A nanobody against the McjB C-terminal domain

The nanobody covered a surface of the bacterial microcin J25-processing protein McjB, C-terminal domain, where helices, strands and loops met and hydrophobic side chains lay among charged ones. All structures and binding effects described here were computed, and none was measured in an experiment.

Target sequence: MPGRRASRARALAVRRDGAGMRHRAPDWAFLLASSDAPEPPPVSMPLRARAAVHAARALWMLRKHGWGPAHRYLQQLRPVSGSDRYTALPPPVAIRLARQEILWSQLVLRILEPNGLCLPRSFSLAVYLSALGLPCEVTVARELCSSNPEYSFHSWAELHGEVLNDTAAVKQGFKVLQRVSAHALAARGGSTHPAQR

Starting nanobody: QVQLQESGGGLVQPGGSLRLSCAASGSDLGNYIMGWYRQVPGKERELVATIFSEGLTDFADSARGRFTISRGNAKNTVYLQMNNLKPEDTAVYYCWSPNIFSPDGATWGQGTQVTVSS

A model of the two together, with the target as the first chain:
């Protein structure tokens, strides 16, 4: 279990990310236990490896060239071959798959950016999932009430409106400044129908 | 290592205008998030304006409609154009850039004083 139980204490969990400190994952083991979405198709290790290469390249671009070229890499990203079965998943199934795949994205981040902060973390997850055909979006936002510059900005990943790598409460304390997603997938991420079992 | 130096502060009458400059050494600012904060003595710093790569901008409510933020042609300079200045805008203005890869926070300039008389 993550040692930061205070993650449900809405204000504290996001403040360290805004200060550029390492963001920790929520205690998602409890959240997974109650999912009623159908089991998603498995992701093969070769597909994970190819998505991981994209995530690694994107992180390298972010470090080497900054946010400008990096976010354009995500915008121009096309899903890897063999991912067609994931691009059309109903939103509840897609979200369940995305949550299962967070671990693999976190492994890439831990290897390449062990002190990774909220933007590198959410960006690498969005690239990884987009490479698998899931229309994941990076949100960059500013804190509404912070007087401390180190807590001014936060970033998280969303899929079909669901926050993946933070609590849902982050949407309430921040003003959204930018949303970035792959152009090839943007229509799927913006258009939703009620999910059916 | 990025170093930031502000300039352009001074004394101005209410309703007047000033243009602050932030010059960077050692890096191309066009690829990074940059911003301006201000601090009234005895109070905490507050965000004034932010500029993202490719020109996306954001402003505090107190600055919106009066201030503009932009990058220079070479992208190693950021400008804050302040119009219709009010006495409440009197503060030390700091250029700032977050460090998205280090928990030790942001790079700050040394600050430039803006005083709006009366």
């Amino acid at each position: 279990m993550p040692g930061r139980r205070a993650s449900r204490a809405r204000a504290l969990a996001v403040r360290r990310d805004g200060a550029g400190m390492r963001h920790r994952a929520p205690d998602w083991a409890f959240l997974l236990a109650s999912s009623d979405a159908p089991e998603p198709p498995p992701v093969s290790m070769p597909l994970r490896a190819r998505a991981a290469v994209h995530a690694a390249r994107a992180l390298w671009m972010l470090r080497k060239h900054g946010w400008g070229p990096a976010h354009r890499y995500l915008q121009q990203l096309r899903p890897v071959s063999g991912s067609d079965r994931y691009t059309a998943l109903p939103p509840p199934v897609a979200i369940r798959l995305a949550r299962q795949e967070i671990l693999w994205s976190q492994l890439v981040l831990r290897i390449l950016e062990p002190n990774g902060l909220c933007l590198p973390r959410s960006f690498s997850l969005a690239v990884y999932l987009s490479a698998l055909g899931l229309p994941c979006e990076v949100t960059v936002a500013r804190e509404l009430c912070s007087s401390n510059p180190e807590y001014s900005f936060h970033s998280w990943a969303e899929l079909h409106g669901e926050v993946l790598n933070d609590t849902a409460a982050v949407k309430q304390g921040f003003k959204v400044l930018q949303r970035v997603s792959a152009h090839a997938l943007a229509a799927r991420g913006g258009s939703t129908h009620p999910a059916q079992r | 290592q990025v170093q930031l130096q502000e300039s352009g502060g001074g004394l101005v009458q209410p309703g007047g205008s000033l243009r602050l400059s932030c010059a960077a050494s050692g890096s191309d600012l066009g690829n990074y998030i940059m911003g301006w904060y201000r601090q009234v003595p005895g109070k905490e710093r507050e965000l004034v304006a932010t500029i993202f790569s490719e020109g996306l901008t954001d402003f505090a409510d107190s600055a919106r409609g009066r201030f503009t933020i932009s990058r220079g042609n070479a992208k190693n300079t950021v400008y804050l154009q302040m119009n219709n200045l009010k006495p409440e805008d009197t503060a030390v203005y700091y250029c700032w850039s977050p460090n998205i890869f280090s928990p030790d926070g942001a790079t700050w300039g040394q600050g430039t004083q803006v005083t709006v008389s009366s």

Residues were numbered sequentially along each chain, without an antibody numbering scheme. Every substitution was made in the binder, on the best design so far.

The first round tested p.Phe52Trp in CDR2, where phenylalanine rested against target Val140 and Leu177. Predicted affinity went down, and the variant could not be placed reliably on the target. The larger indole may have been too bulky for this hydrophobic patch.

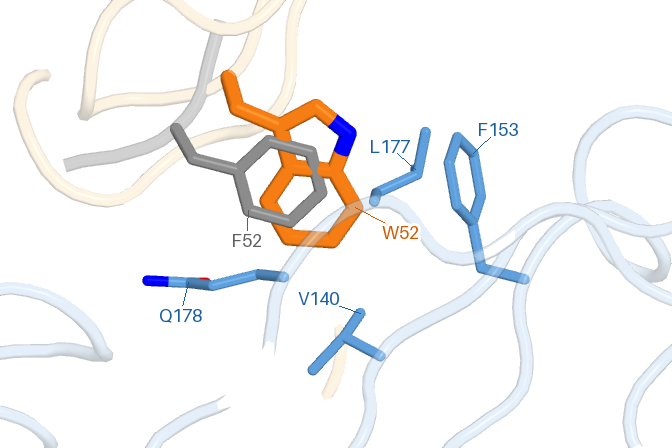
Binder p.Phe52Trp near target Val140, Phe153 and Leu177, with the old side chain gray, the new one orange and target residues blue. Throughout, dashed lines are the polar contacts of just the one model drawn; the text counts only contacts that most of the models share.

Round two combined p.Tyr32Phe/p.Asp58Lys/p.Gly105Glu. Tyr32 in CDR1 had touched target Gly66, Asp58 in CDR2 had formed salt bridges with target Arg142 and Lys175, and Gly105 in CDR3 had grazed target Glu150. In this binder, the set greatly reduced predicted binding. No dependable pose emerged. Lysine facing positive charges was a plausible cause, though its effect was not isolated.

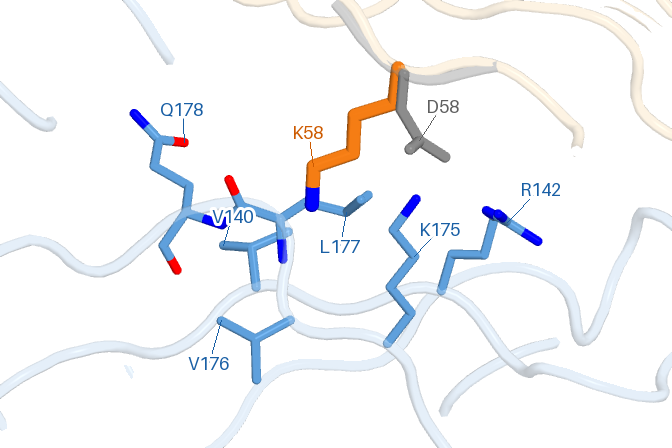
Binder p.Asp58Lys near target Arg142, Lys175 and Leu177.

Round three made p.Glu54Ser in CDR2, where glutamate lay against target His71 and paired with Arg72. The variant was dropped, being predicted to bind far worse. Its placement was uncertain, but short, neutral serine presumably could not replace the salt bridge.

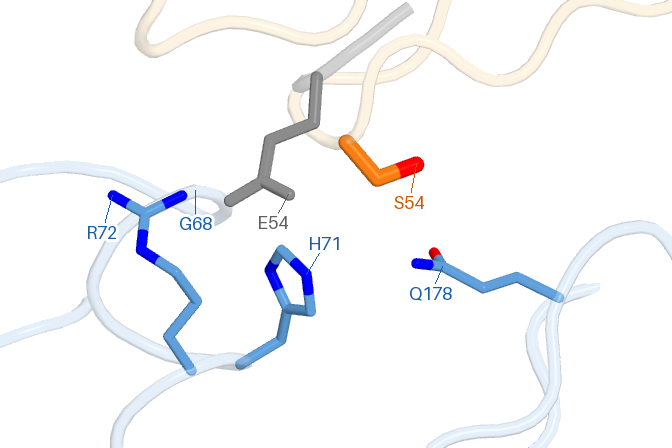
Binder p.Glu54Ser near target His71 and Arg72.

In round four, p.Thr50Gly removed a CDR2 side chain that leaned on target Phe153. The computed estimate was that this weakened binding. The model settled on no clear pose; glycine may have left a gap beside the ring or loosened the binder's backbone.

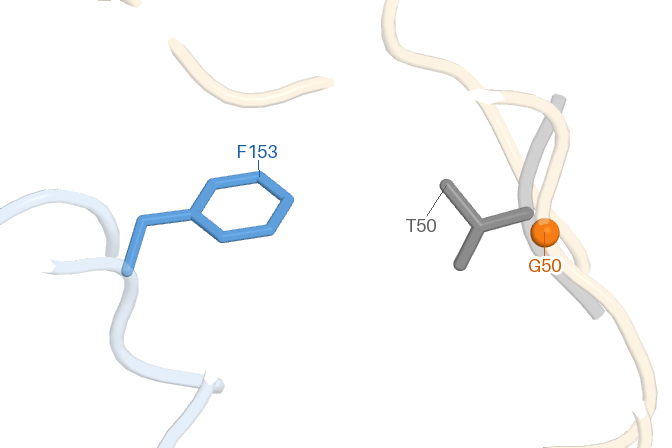
Binder p.Thr50Gly beside target Phe153.

Round five brought p.Phe52Tyr/p.Phe59Tyr/p.Ser102Gly. Besides Phe52 on its hydrophobic patch, these involved Phe59 in CDR2, at the fringe of target Arg142 and Lys175, and Ser102 in CDR3, which brushed target Leu117. Predicted affinity fell sharply, with no trustworthy pose. Like tryptophan, tyrosine added bulk and a polar group at position 52, although the other substitutions could have contributed.

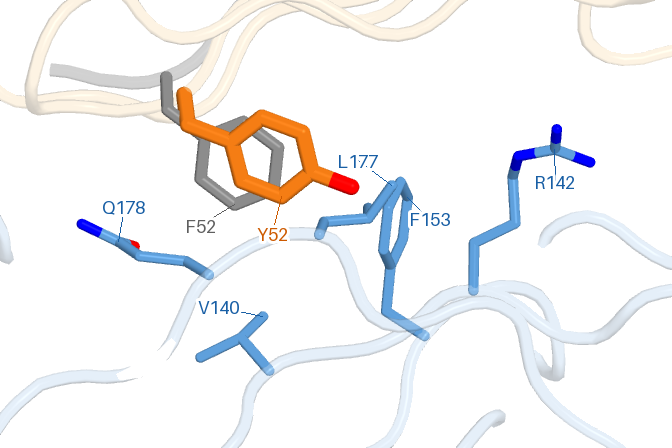
Binder p.Phe52Tyr near target Val140, Phe153 and Leu177.

Round six tried p.Phe52His/p.Glu54Asn/p.Asp104Gln, altering the ring on target Val140 and Leu177, the partner of target Arg72, and a CDR3 residue that skimmed target Glu150. Together they greatly reduced modelled binding. The interface could not be resolved. Asparagine lacked the charge, as serine had, and histidine was more polar than phenylalanine, so either might have mattered.

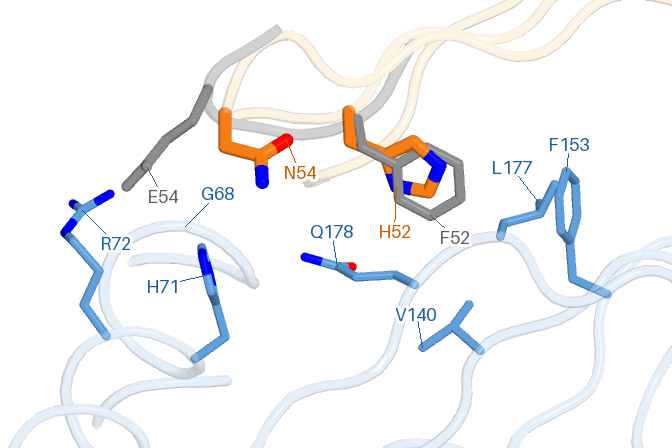
Binder p.Phe52His/p.Glu54Asn near target His71, Arg72, Val140 and Leu177.

Round seven changed CDR3 with p.Ile100Val/p.Phe101Leu/p.Ser102Thr. Ile100 had contacted target Leu62 and Leu119, Phe101 had nestled among target Leu62, Arg63, Glu113 and Pro120, and Ser102 had only edged Leu117. This variant was set aside as a weaker predicted binder. Its pose was unreliable, but the smaller hydrophobic side chains may have filled the site less completely.

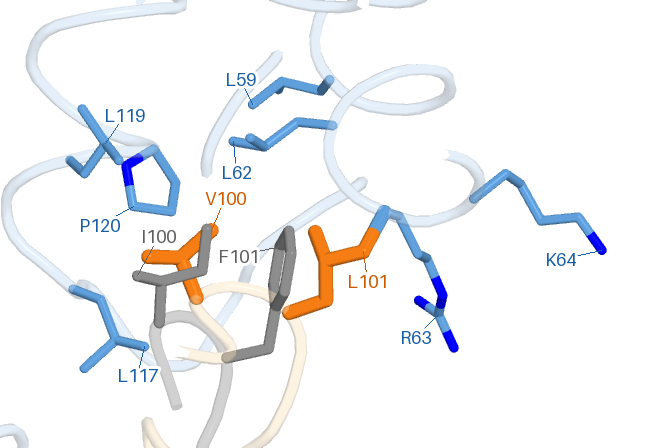
Binder p.Ile100Val/p.Phe101Leu near target Leu62, Arg63, Leu119 and Pro120.

Round eight tested p.Asp58Thr alone, at the aspartate that bridged target Arg142 and Lys175 and touched Leu177. The calculation suggested much weaker binding and gave no firm pose. Even a neutral replacement was costly, which implied that the negative charge itself mattered.

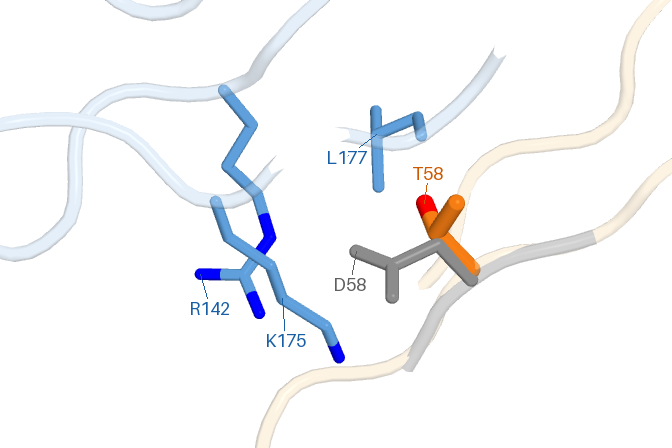
Binder p.Asp58Thr near target Arg142, Lys175 and Leu177.

Round nine introduced p.Pro98Lys in CDR3, where proline had no lasting contact with the target. Predicted affinity rose sharply, and this became the best design so far. Lys98 formed a salt bridge with target Glu150, and the pose shifted. Binder Asn31 exchanged its hydrogen bonds to the backbone of target His65, Trp67 and Gly68 for one to the backbone of Arg63, while binder Ile33 settled on target Phe153. The new charge pair probably helped, though removing proline's backbone constraint may also have let the loop fit better.

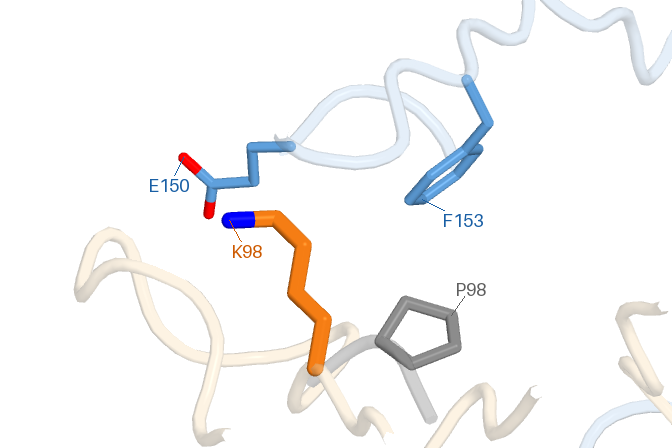
Binder p.Pro98Lys near target Glu150 and Phe153.

Round ten added p.Ile33Asn/p.Ser53Thr/p.Leu56Phe to the Lys98 design. Ile33 in CDR1 had lain on target Phe153; in CDR2, Ser53 had met target Trp67, and Leu56 target Leu177 and Gln178. In this binder, the combination greatly reduced expected binding. No convincing pose remained. A polar amide against Phe153 or crowding by the larger CDR2 side chains could have been responsible.

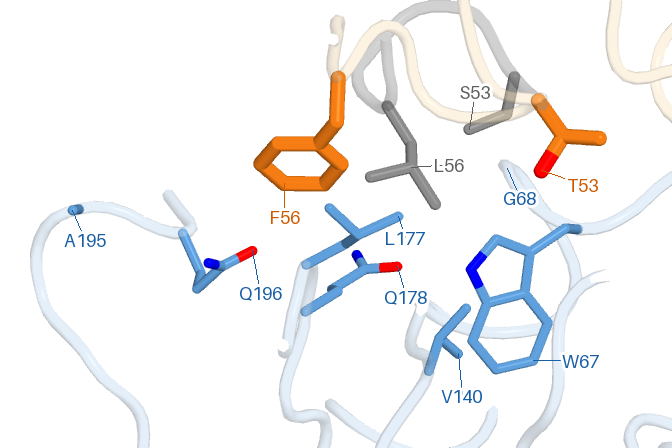
Binder p.Ser53Thr/p.Leu56Phe near target Trp67, Leu177 and Gln178.

Round eleven made p.Ala106Ser in CDR3, where alanine sat against target Glu150. The variant was predicted to bind worse and was discarded. Serine kept only a glancing contact with Glu150, suggesting that a methyl group suited this spot better than a side chain that favored water.

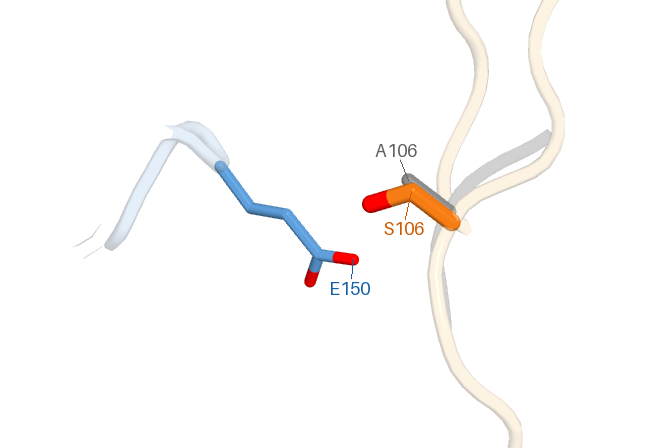
Binder p.Ala106Ser beside target Glu150.

Round twelve combined p.Ser53Phe/p.Leu56Ile/p.Pro103Gly. Ser53 had touched target Trp67, Leu56 had rested on target Leu177 and Gln178, and Pro103 in CDR3 had grazed target Asn115 and Leu117. The estimate was that binding weakened greatly. Phe53 still met Trp67, but Ile56 retained only Gln178, and Gly103 just brushed Leu117. The pose moved, and binder Asn31 and Tyr37 lost their hydrogen bonds to the backbone of target Arg63 and Tyr151, respectively. Altered CDR2 shape or a more flexible CDR3 may have unseated the binder.

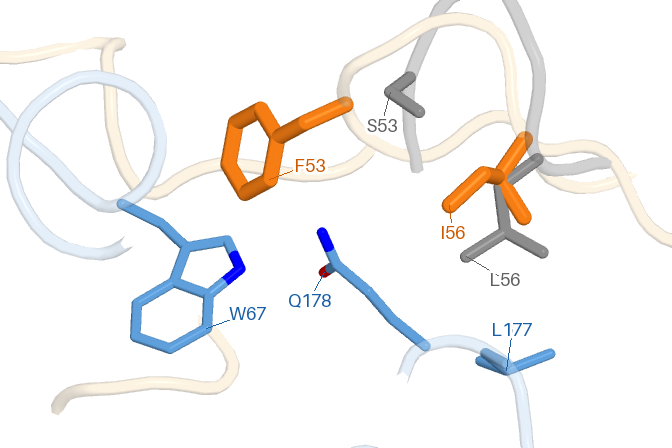
Binder p.Ser53Phe/p.Leu56Ile near target Trp67, Leu177 and Gln178.

Round thirteen tested p.Ile100Asn/p.Ser102Tyr/p.Pro103Leu. Ile100 had pressed on target Leu62, while the other two lay loosely by target Asn115 and Leu117. Computed affinity dropped steeply. In a shifted pose, Asn100 left Leu62 and merely skimmed target Trp67, Tyr102 grazed Arg63, and Leu103 lay on Leu117. The binder gained contacts around target Ser147 and Pro149, but its Asn31 and Ile33 lost hold of Arg63 and Phe153. Losing the hydrophobic anchor at position 100 was a likely, though unseparated, cause.

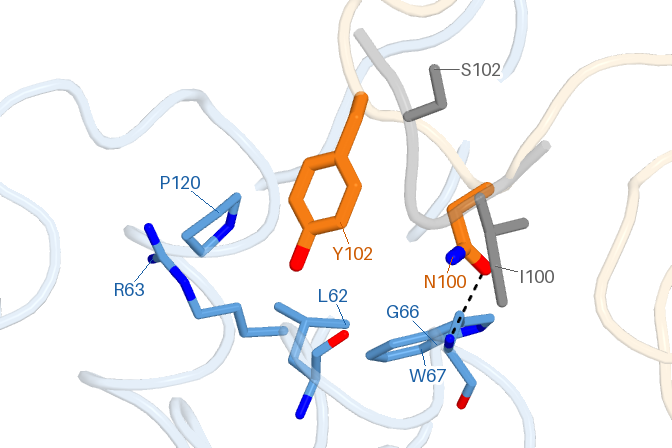
Binder p.Ile100Asn/p.Ser102Tyr near target Leu62, Arg63 and Trp67.

Round fourteen placed p.Gly55Asp at a CDR2 position with no stable target contact. In this binder, it boosted predicted binding and was carried forward with Lys98. Asp55 formed a salt bridge with target Arg72, and binder Lys75 gained a hydrogen bond to the backbone of target His65. As round three had suggested, this helix seemed to favor an acidic partner.

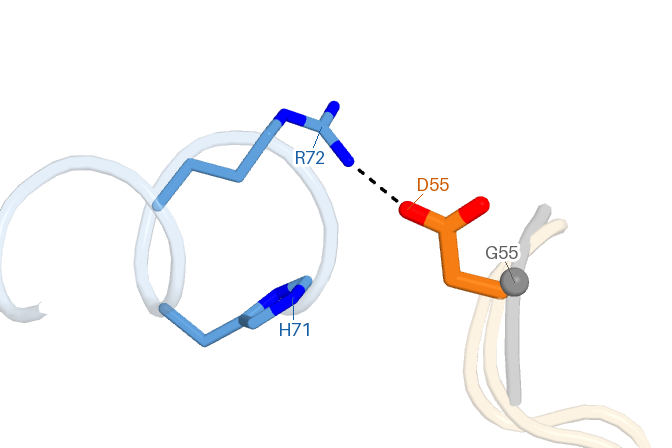
Binder p.Gly55Asp near target His71 and Arg72.

Round fifteen tried p.Asp58Ser, where aspartate still paired with target Arg142 and Lys175 and touched Leu177. The variant was rejected, with far worse predicted binding. Ser58 hydrogen-bonded to Arg142 and stayed against Leu177, but the salt bridges were gone, and binder Phe52 traded target Leu177 for Leu119. A neutral hydrogen bond apparently could not stand in for the charge, in keeping with the threonine and lysine variants.

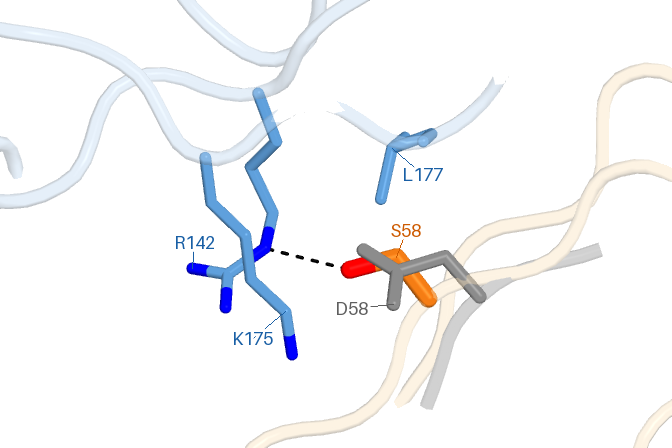
Binder p.Asp58Ser near target Arg142, Lys175 and Leu177.

Round sixteen combined p.Leu29Ile/p.Asn99Ser/p.Asp104Arg. Leu29 in CDR1 and Asp104 in CDR3 had no persistent target contact, and Asn99 in CDR3 only brushed target Leu117. The model indicated stronger binding, and all three were kept. None of the new residues touched the target steadily. Elsewhere, binder Leu56 gained target Trp67, and binder Pro103 lost target Asn115. These contacts did not explain the gain, nor could any one substitution be credited.

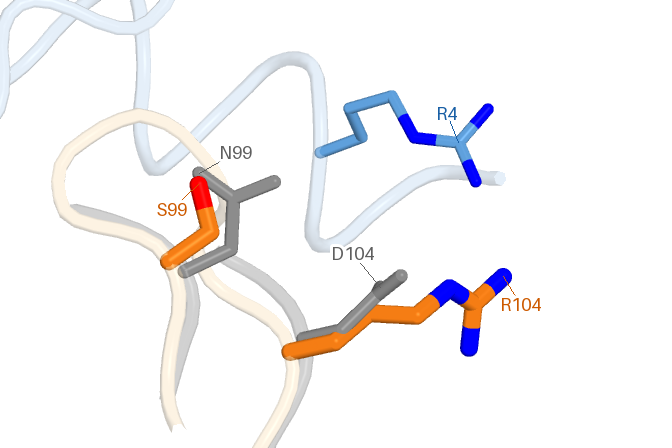
Binder p.Asn99Ser/p.Asp104Arg, with target Arg4 drawn.

The best design overall carried p.Leu29Ile/p.Gly55Asp/p.Pro98Lys/p.Asn99Ser/p.Asp104Arg. It was predicted to bind far better than the starting nanobody, with a confidently modelled interface.

Final nanobody: QVQLQESGGGLVQPGGSLRLSCAASGSDIGNYIMGWYRQVPGKERELVATIFSEDLTDFADSARGRFTISRGNAKNTVYLQMNNLKPEDTAVYYCWSKSIFSPRGATWGQGTQVTVSS

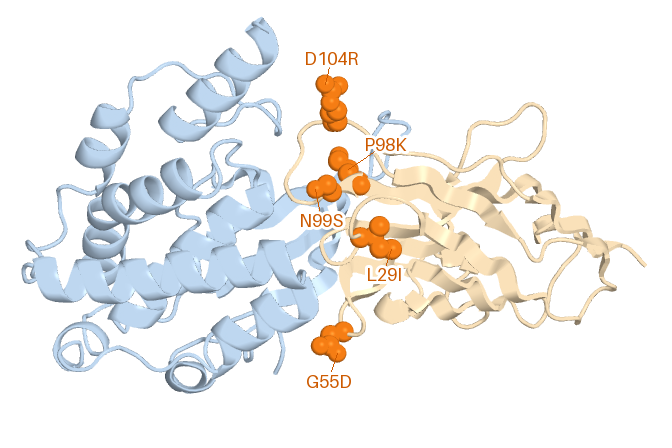
The final complex, with the target pale blue, the binder pale orange and side chains that differ from the start as orange spheres.

The predictions favored a binder with close-fitting hydrophobic side chains flanked by acidic ones. Binder Phe52 covered target Val140, Tyr151, Phe153 and Leu177, supported by Ile33, Thr50 and Leu56, while binder Ile100 and Phe101 occupied the site around target Leu62 and Pro120. Binder Asn31 and Tyr37 supplied hydrogen bonds to the target backbone, and alanine was preferred to serine at binder position 106.

Negative charge was favored at binder position 58, facing target Arg142 and Lys175, and near target Arg72, whose partner was Glu54 at the start and Asp55 at the end. Lysine was strongly preferred to proline at binder position 98, although its salt bridge to target Glu150 was not evident in the final model. The predictions argued against removing the acids at positions 54 and 58, enlarging Phe52 or stripping Thr50 to glycine. Less certainly, because the evidence came from combined substitutions, they also argued against smaller or more polar residues at positions 33, 100 and 101, and larger ones at 53.